# Side-chain replacements in an antibody against a DUF4248 protein

The target is a DUF4248 domain-containing protein from Bacteroides, possibly a single domain of it. An antibody Fv is modelled against a site formed by helices and adjoining loops.

Target sequence: MKEVNFDWLLQGCHPLSEVAQAYFPCMHNSSAVRSFRKHVKEIVDLYAGLLEVGYTDQITILTPLQIAVLIRHLGLPNQARREMEQ

Starting antibody: VH: EVQLVQSGAEVKKPGESLKISCKGSGYDFTTAFIGWVRQMPGKGLEWMGDILFLGSLITYSEKFKVQVTISADKSISTAYLQWSSLKASDTAMYYCARYVYSDPLGGGWRMAYWGQGTLVTVSS VL: DIVMTQTPLSLSVTPGQPASISCRSSQSLLHINGNNLLHWYLQKPGQSPQLLIYKASNRASGVPDRFSGSGSGTDFTLKISRVEAEDVGVYYCSQSLSTRWTFGQGTKVEIK

This is the structural model for those sequences.
């Protein structure tokens, strides 16, 4: 099993396209961004939480606080991550 | 292996402050997600709130958000639950639990690892 | 908050017989990714709660296969195919769809 390191998400602001690609790794960049924005908007508590910390549908750079809100609801982006499955 | 060890039982008087702890081991806690659960004597489980160590993001149950403070010290992998002024009605067992998930797009968070509990007794 | 309602609140079972516990939520627990974010916990007498079933139907590590979960949306069931003495305790359903997690009232399972 190959672990993917997402420590970079903890450091600074990131382009939304970069974060979207991390969550949708098998898509082209523009498709990942569209899927990310759709997915975020469809999860009511996540969208509300993001709006409270400055997210808008037009934002292209995510702050560390916005990324923390994402991880709170979605977990870290990766399919081979160290999950504590029972 | 992940273990959560809570601070010992407490006997307190109304009006006193208290801070109880939940120390994790056996895994990297920089991304830990720790929840607190109350169980009043003879009663069911009540979710109080949680803390995501990443970004120090705290979420409270509506019922508890003015009654307790949740915090953490990342350097020692420890989460805290704190009262500034205890009431007799705070007498309960308090558990911490570490959440895990399986789906990066849906979270799927659940309480997979539980501390042993901290009994808090508040009486005059 | 999402209200979780368990029935029955108490269940007395002859050893070796099946048991069934219902959990209903005040709104759908179906996430847009297709998962139902409903979990079951067991608290044995004198112990901390332990995870039994996650995402409605998945058994946690070390949980015997006599435990099974089913359901979708708002209506969920935990079944024990053959109740054993070690299965005594209080069973709780819980939802993690909302950021404000909630538990059912608990179902106490006893041996007759």
């Amino acid at each position: 099993m190959k672990e993917v390191n997402f420590d970079w998400l903890l450091q600074g602001c990131h382009p939304l396209s970069e974060v979207a690609q991390a969550y949708f790794p098998c898509m082209h960049n523009s498709s990942a961004v569209r899927s990310f924005r759709k997915h975020v908007k469809e999860i009511v508590d996540l969208y509300a939480g993001l709006l409270e910390v400055g997210y808008t549908d037009q934002i292209t750079i995510l702050t560390p606080l916005q990324i923390a809100v994402l991880i709170r609801h979605l977990g870290l982006p990766n399919q081979a991550r160290r999950e504590m499955e029972q | 292996e992940v273990q959560l060890v809570q601070s010992g039982a407490e006997v307190k008087k109304p009006g006193e402050s208290l801070k109880i702890s939940c120390k994790g081991s056996g895994y990297d806690f920089t991304t830990a997600f720790i929840g607190w659960v109350r169980q009043m004597p003879g009663k069911g489980l009540e979710w109080m709130g949680d803390i995501l160590f990443l970004g120090s993001l705290i979420t409270y149950s509506e019922k508890f958000k003015v009654q307790v403070t949740i915090s953490a010290d990342k350097s020692i992998s420890t989460a805290y639950l704190q009262w500034s002024s205890l009431k007799a009605s705070d007498t309960a067992m308090y558990y911490c639990a570490r959440y895990v998930y399986s789906d990066p797009l849906g979270g799927g968070w659940r309480m997979a690892y539980w501390g042993q509990g901290t009994l808090v007794t508040v009486s005059s | 908050d999402i209200v979780m309602t368990q029935t029955p609140l108490s269940l007395s079972v002859t050893p070796g017989q099946p048991a069934s516990i219902s959990c209903r939520s005040s709104q759908s627990l179906l996430h847009i990714n297709g998962n139902n974010l409903l979990h079951w916990y067991l608290q044995k007498p004198g112990q901390s709660p332990q995870l039994l079933i996650y995402k409605a139907s998945n058994r946690a590590s070390g949980v015997p296969d006599r435990f099974s979960g089913s359901g979708s949306g708002t209506d969920f069931t935990l079944k024990i195919s053959r109740v054993e003495a070690e299965d005594v305790g209080v069973y709780y359903c819980s939802q993690s769809l909302s950021t404000r997690w909630t538990f059912g009232q608990g179902t106490k399972v006893e041996i007759k």

Heavy- and light-chain residues carry the prefixes H: and L:, target residues carry none, and numbering is sequential along each chain. All structures and effects on binding are computed, not measured.

At the start, heavy-chain side chains surround R72, CDR-H3 lies along G75 and L76, and the light chain meets E42, I43 and D45. Each mutant is compared with its parent, the best design so far, and its replacements are carried forward only if it ranks higher.

## The surroundings of R72

The first mutant combines H:F33→W and H:P104→L. The phenylalanine, in CDR-H1, rests against R72, while the CDR-H3 proline grazes Y23, L74 and N78. If we introduce both, we see much looser predicted binding and no reliable pose. The larger indole may crowd R72, but the two effects cannot be separated.

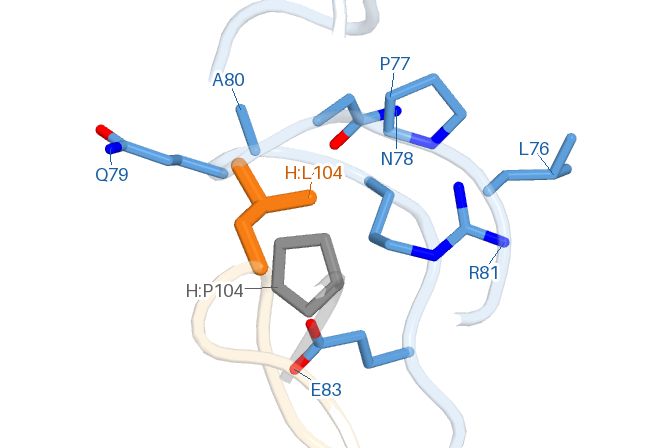
H:P104→L laid onto the parent's pose near L76, P77 and N78, with the old side chain gray, the new one orange and target residues blue. Dashes in these pictures mark polar contacts in a single prediction; the text goes by what most predictions agree on, which may be fewer bonds.

In CDR-H2, H:D50→N replaces the salt-bridge partner of R72, and H:L52→D replaces a leucine lying against I71 and R72. With these replacements, predicted binding goes down sharply, and the antibody cannot be placed with confidence. Moving the charge to a nonpolar contact probably spoils both interactions.

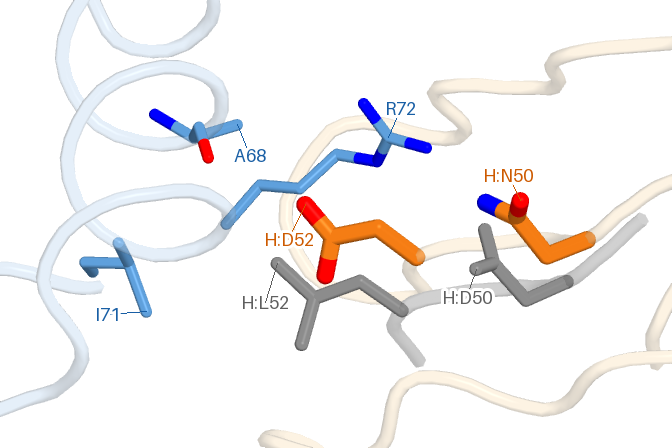
H:D50→N and H:L52→D beside A68, I71 and R72.

## CDR-H3 and the edges of the site

H:Y101→I removes a ring that lies against G75, L76 and R81, along with a hydrogen bond to the L76 backbone. The variant keeps its predicted affinity. Isoleucine only brushes the target, and L:I32 loses its packing with I43, so the tyrosine's contacts appear dispensable.

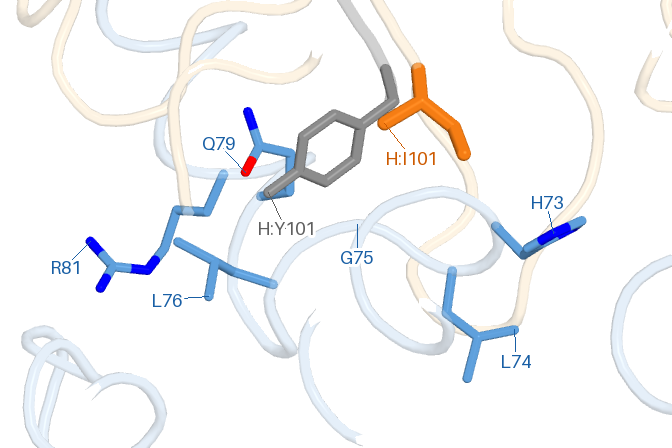
H:Y101→I near G75, L76, Q79 and R81.

H:Y27→V shortens a CDR-H1 residue touching M84, while H:R110→K changes a CDR-H3 residue with no stable target contact. Predicted affinity registers as flat. Neither new side chain engages the target, suggesting that the M84 contact contributes little.

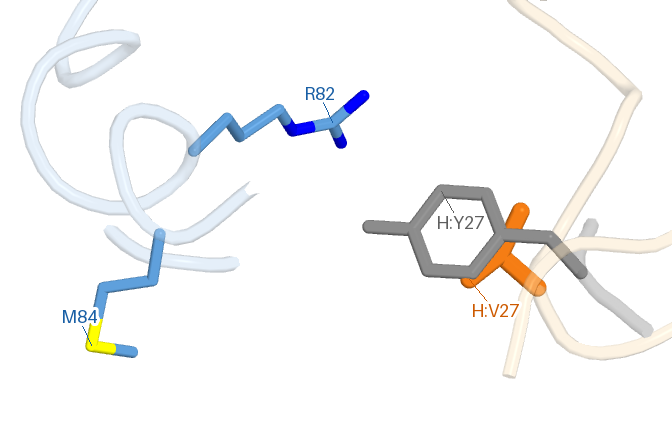
H:Y27→V near R82 and M84.

H:S102→R alters a serine that skims E83 and E85, and L:I32→H alters a CDR-L1 isoleucine resting on E42 and I43. When we introduce the pair, we see looser predicted binding. Arginine could in principle pair with the glutamates, but no dependable pose shows whether it does, or which replacement is costly.

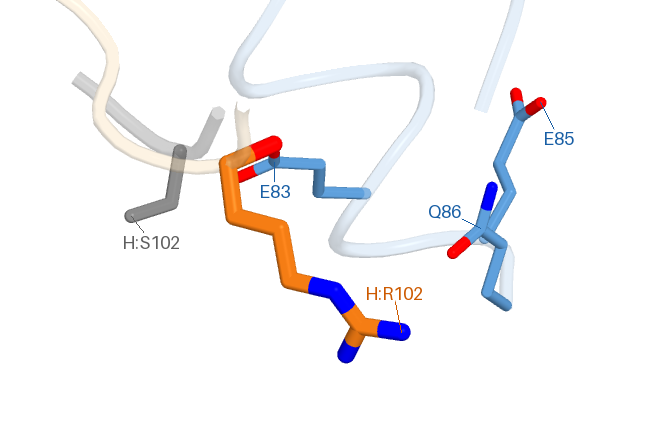
H:S102→R near E83, E85 and Q86.

H:L105→F enlarges a leucine that contacts F24. Predicted binding stays put. The ring reaches Y23, F24, F36, H39 and L74, a largely aromatic patch, and the contacts do not explain why this wider packing brings no gain.

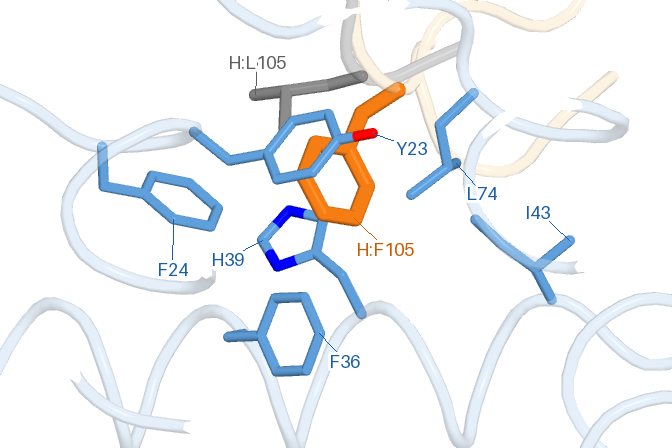
H:L105→F among Y23, F24, F36, H39 and L74.

H:P104→M puts a flexible side chain in place of the proline bordering Y23, L74 and N78. This variant retains its modelled affinity. Methionine settles against Y23 and P77, but H:L52 loses contact with R72, and the changes may cancel.

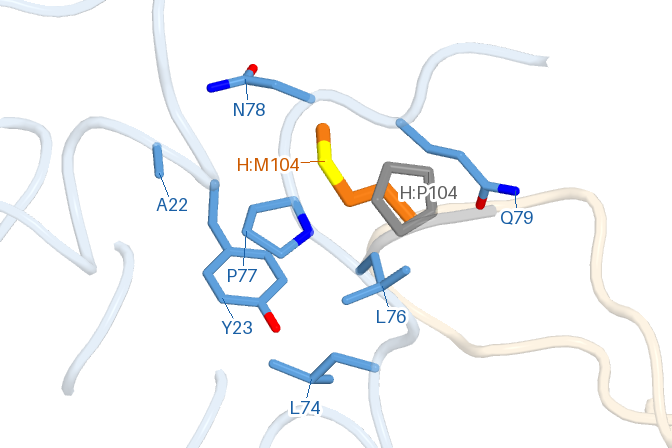
H:P104→M near Y23, L74, P77 and N78.

H:P104→T makes the same lightly engaged position polar. The affinity prediction reads level. The pose shifts, leaving threonine just within reach of R81; H:W109 gains a hydrogen bond to the I71 backbone, and H:L52 comes away from R72. The loop apparently does not need proline's rigidity.

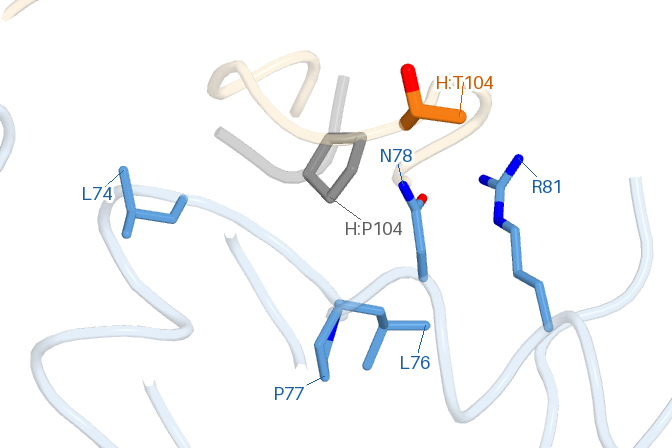
H:P104→T near L74, N78 and R81.

H:Y27→W and H:P104→I enlarge both the tyrosine on M84 and the proline beside L74. With both introduced, we see steady predicted binding. Tryptophan finds no lasting contact, isoleucine grazes R81, and H:W109 again bonds to the I71 backbone. Both replaced positions seem peripheral.

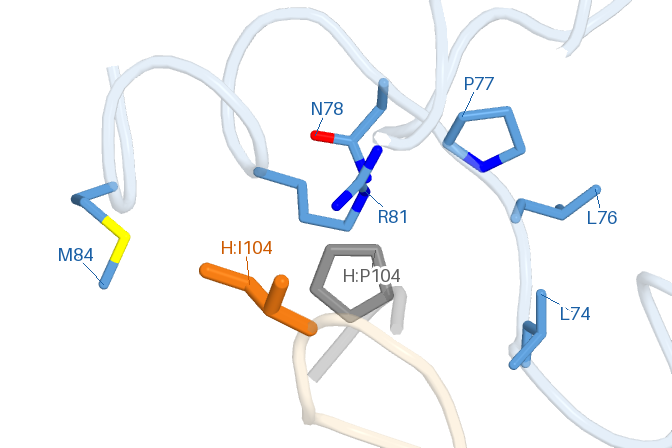
H:P104→I near L74, P77 and R81.

## CDR-H2 and its neighbouring loops

H:G55→S and H:T59→R alter CDR-H2 residues that lightly touch A68 and R72, respectively. Computed binding falls steeply, leaving no trustworthy pose. Repulsion between the new arginine and R72 is plausible, although neither replacement is tested alone.

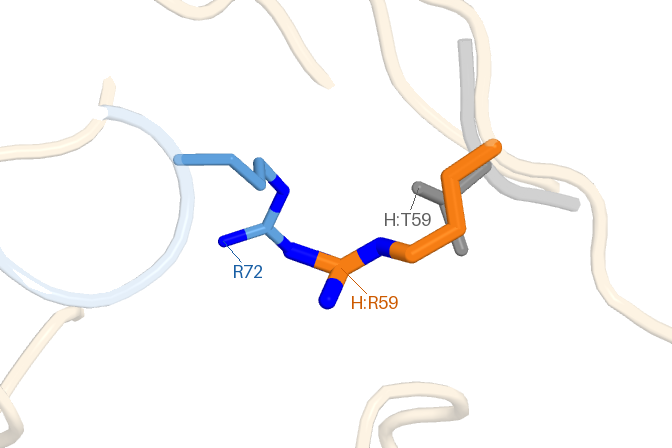
H:T59→R beside R72.

H:L52→D, now on its own, puts a carboxylate where leucine meets I71 and R72. The variant loses predicted affinity and has no well-defined pose, probably because a charge is costly to bury here. The loss is smaller than with H:D50→N added, which suggests that the salt bridge also matters.

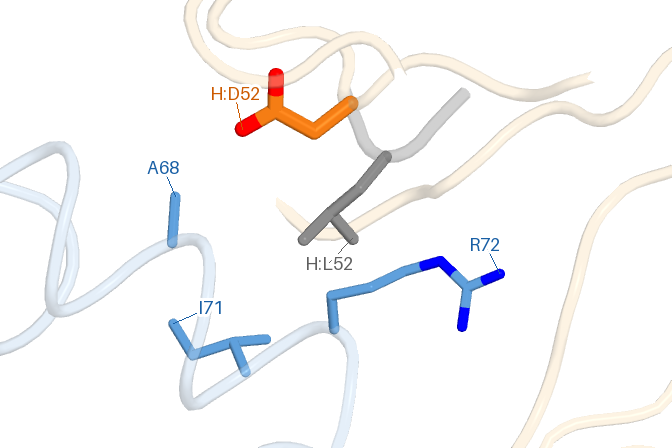
H:L52→D beside A68, I71 and R72.

H:Y101→R replaces the tyrosine covering G75, L76 and R81. Predicted affinity registers a large drop, and no convincing complex forms in the model. Since isoleucine is tolerated, the likely cause is a long, positive side chain near R81 rather than loss of the ring.

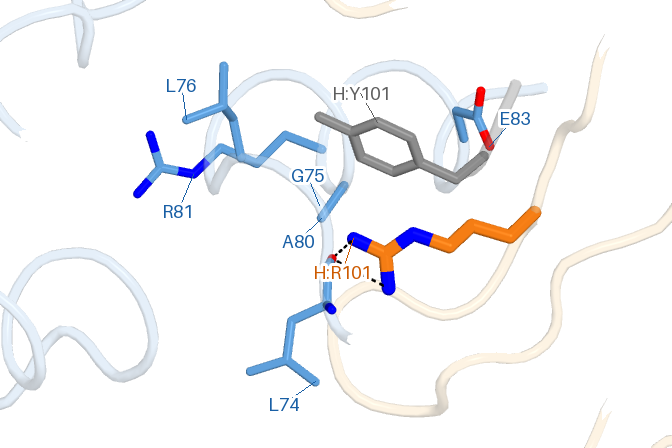
H:Y101→R near G75, L76 and R81.

H:F33→S removes the ring against R72, while H:L54→F enlarges a leucine touching L10 and I71. If we introduce both, we see far looser predicted binding, with an uncertain pose. Lost cover over R72 or crowding at I71 could each be responsible.

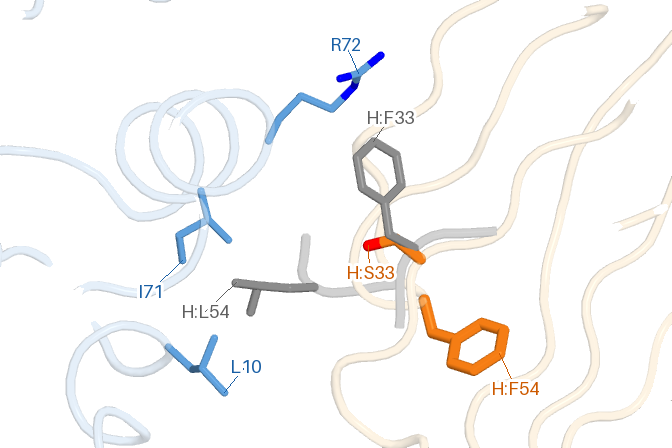
H:F33→S and H:L54→F laid onto the parent's pose near L10, I71 and R72.

H:S102→R, at the serine near E83 and E85, is now paired with L:I32→N, at the isoleucine on E42 and I43. Predicted binding goes down steeply, without a reliable pose. Alongside the same arginine, asparagine fares worse than histidine, perhaps because it offers I43 less surface to pack against.

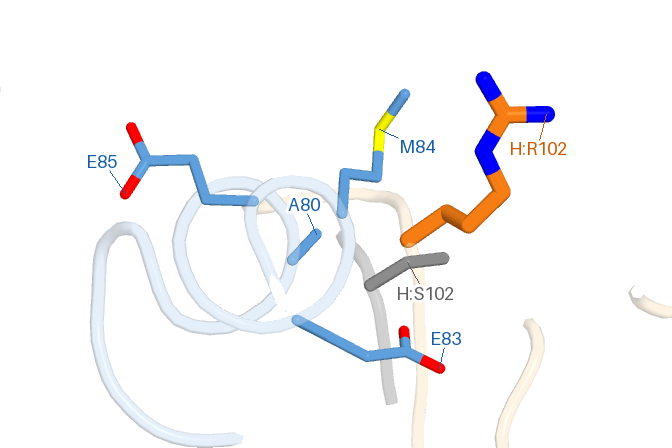
H:S102→R near E83, M84 and E85.

H:I58→T changes a CDR-H2 residue with no stable target contact, and H:Y101→I again removes the tyrosine along G75, L76 and R81. This variant gains substantially in predicted affinity and becomes the parent. H:I101 now rests on Q79, and H:V100 on E83. Because H:Y101→I alone is neutral, the gain appears to need H:I58→T, by itself or in combination. The contacts do not reveal how it acts.

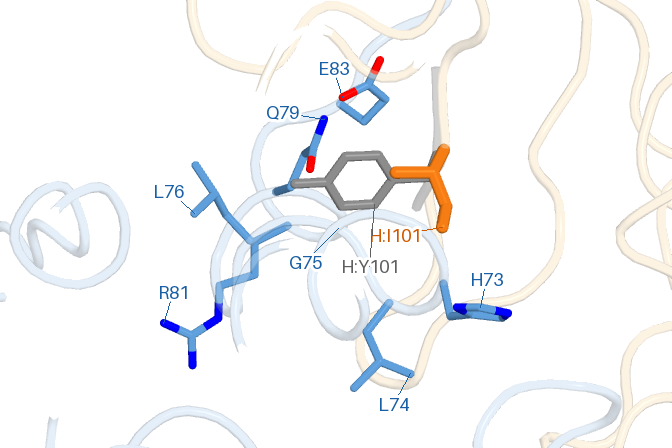
H:Y101→I near L76, Q79, R81 and E83.

H:G55→E adds a side chain where the new parent's glycine skims L65 and A68. The affinity prediction moves up, and this mutant becomes the parent. Glutamate lies against P64, L65 and A68 without a salt bridge, so the benefit probably comes from its methylene groups reaching the helix.

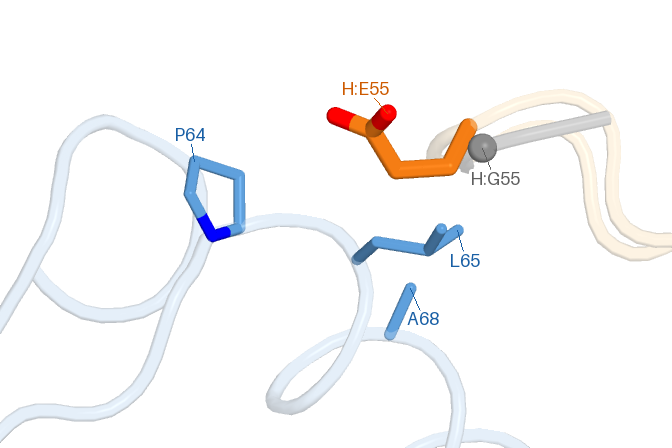
H:G55→E beside P64, L65 and A68.

H:F33→I exchanges the ring on R72 for a branched side chain, and H:I101→N replaces the isoleucine on Q79. When we introduce both, we see tighter predicted binding, and both are kept. H:I33 still contacts R72, whereas H:N101 only brushes L74. H:T31 gains packing with I71, H:L57 with R72, and H:G106 forms a backbone-to-backbone hydrogen bond with L74. In exchange, H:T59 and H:W109 lose hydrogen bonds to R72, and H:L105 leaves Y23. The loops may seat better overall, but neither replacement can be credited alone.

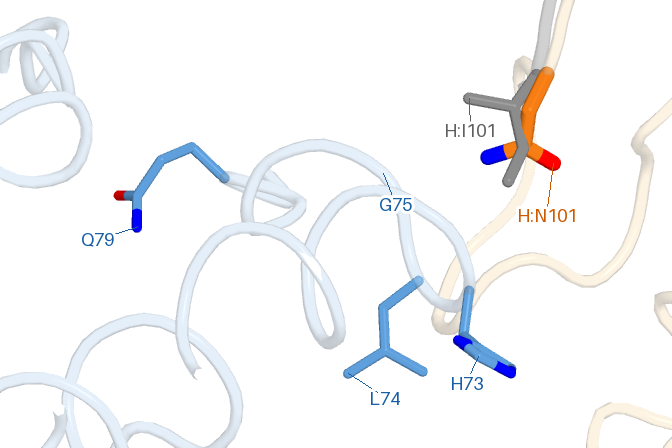
H:I101→N near H73, L74, G75 and Q79.

## The whole interface

The best design carries H:F33→I, H:G55→E, H:I58→T and H:Y101→N. It is predicted to bind far better than the start, with a confidently modelled interface.

Final antibody: VH: EVQLVQSGAEVKKPGESLKISCKGSGYDFTTAIIGWVRQMPGKGLEWMGDILFLESLTTYSEKFKVQVTISADKSISTAYLQWSSLKASDTAMYYCARYVNSDPLGGGWRMAYWGQGTLVTVSS VL: DIVMTQTPLSLSVTPGQPASISCRSSQSLLHINGNNLLHWYLQKPGQSPQLLIYKASNRASGVPDRFSGSGSGTDFTLKISRVEAEDVGVYYCSQSLSTRWTFGQGTKVEIK

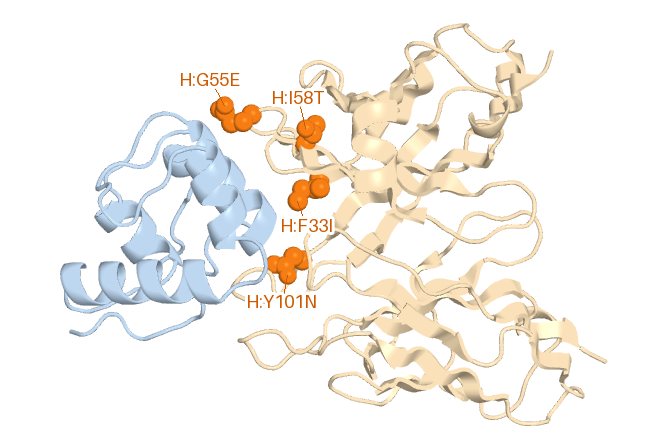
The final complex, with the target pale blue, the antibody pale orange and side chains that differ from the start as orange spheres.

The predictions favor a binder that meets R72 with an acid at H:D50 and nonpolar side chains at H:I33, H:L52 and H:L57. H:T31 and H:L54 extend the contact to L10, and a long side chain, H:E55, reaches P64, L65 and A68. In CDR-H3, H:G106 and H:W109 hydrogen-bond to the target backbone, while either leucine or phenylalanine at H:105 covers F24. The light chain supplies nonpolar L:I32 and L:L97 for I43 and V44, and polar L:S98 and L:T99 for D45. Threonine at H:58 accompanies the better designs despite making no stable contact, whereas the replacements tried at H:27 and H:104 bring no gain.

The predictions disfavor aspartate at H:52, especially with loss of the H:D50 charge, and arginine at H:101. On the weaker evidence of paired replacements, they also argue against tryptophan or serine at H:33, phenylalanine at H:54, arginine at H:59 or H:102, and polar residues at L:32.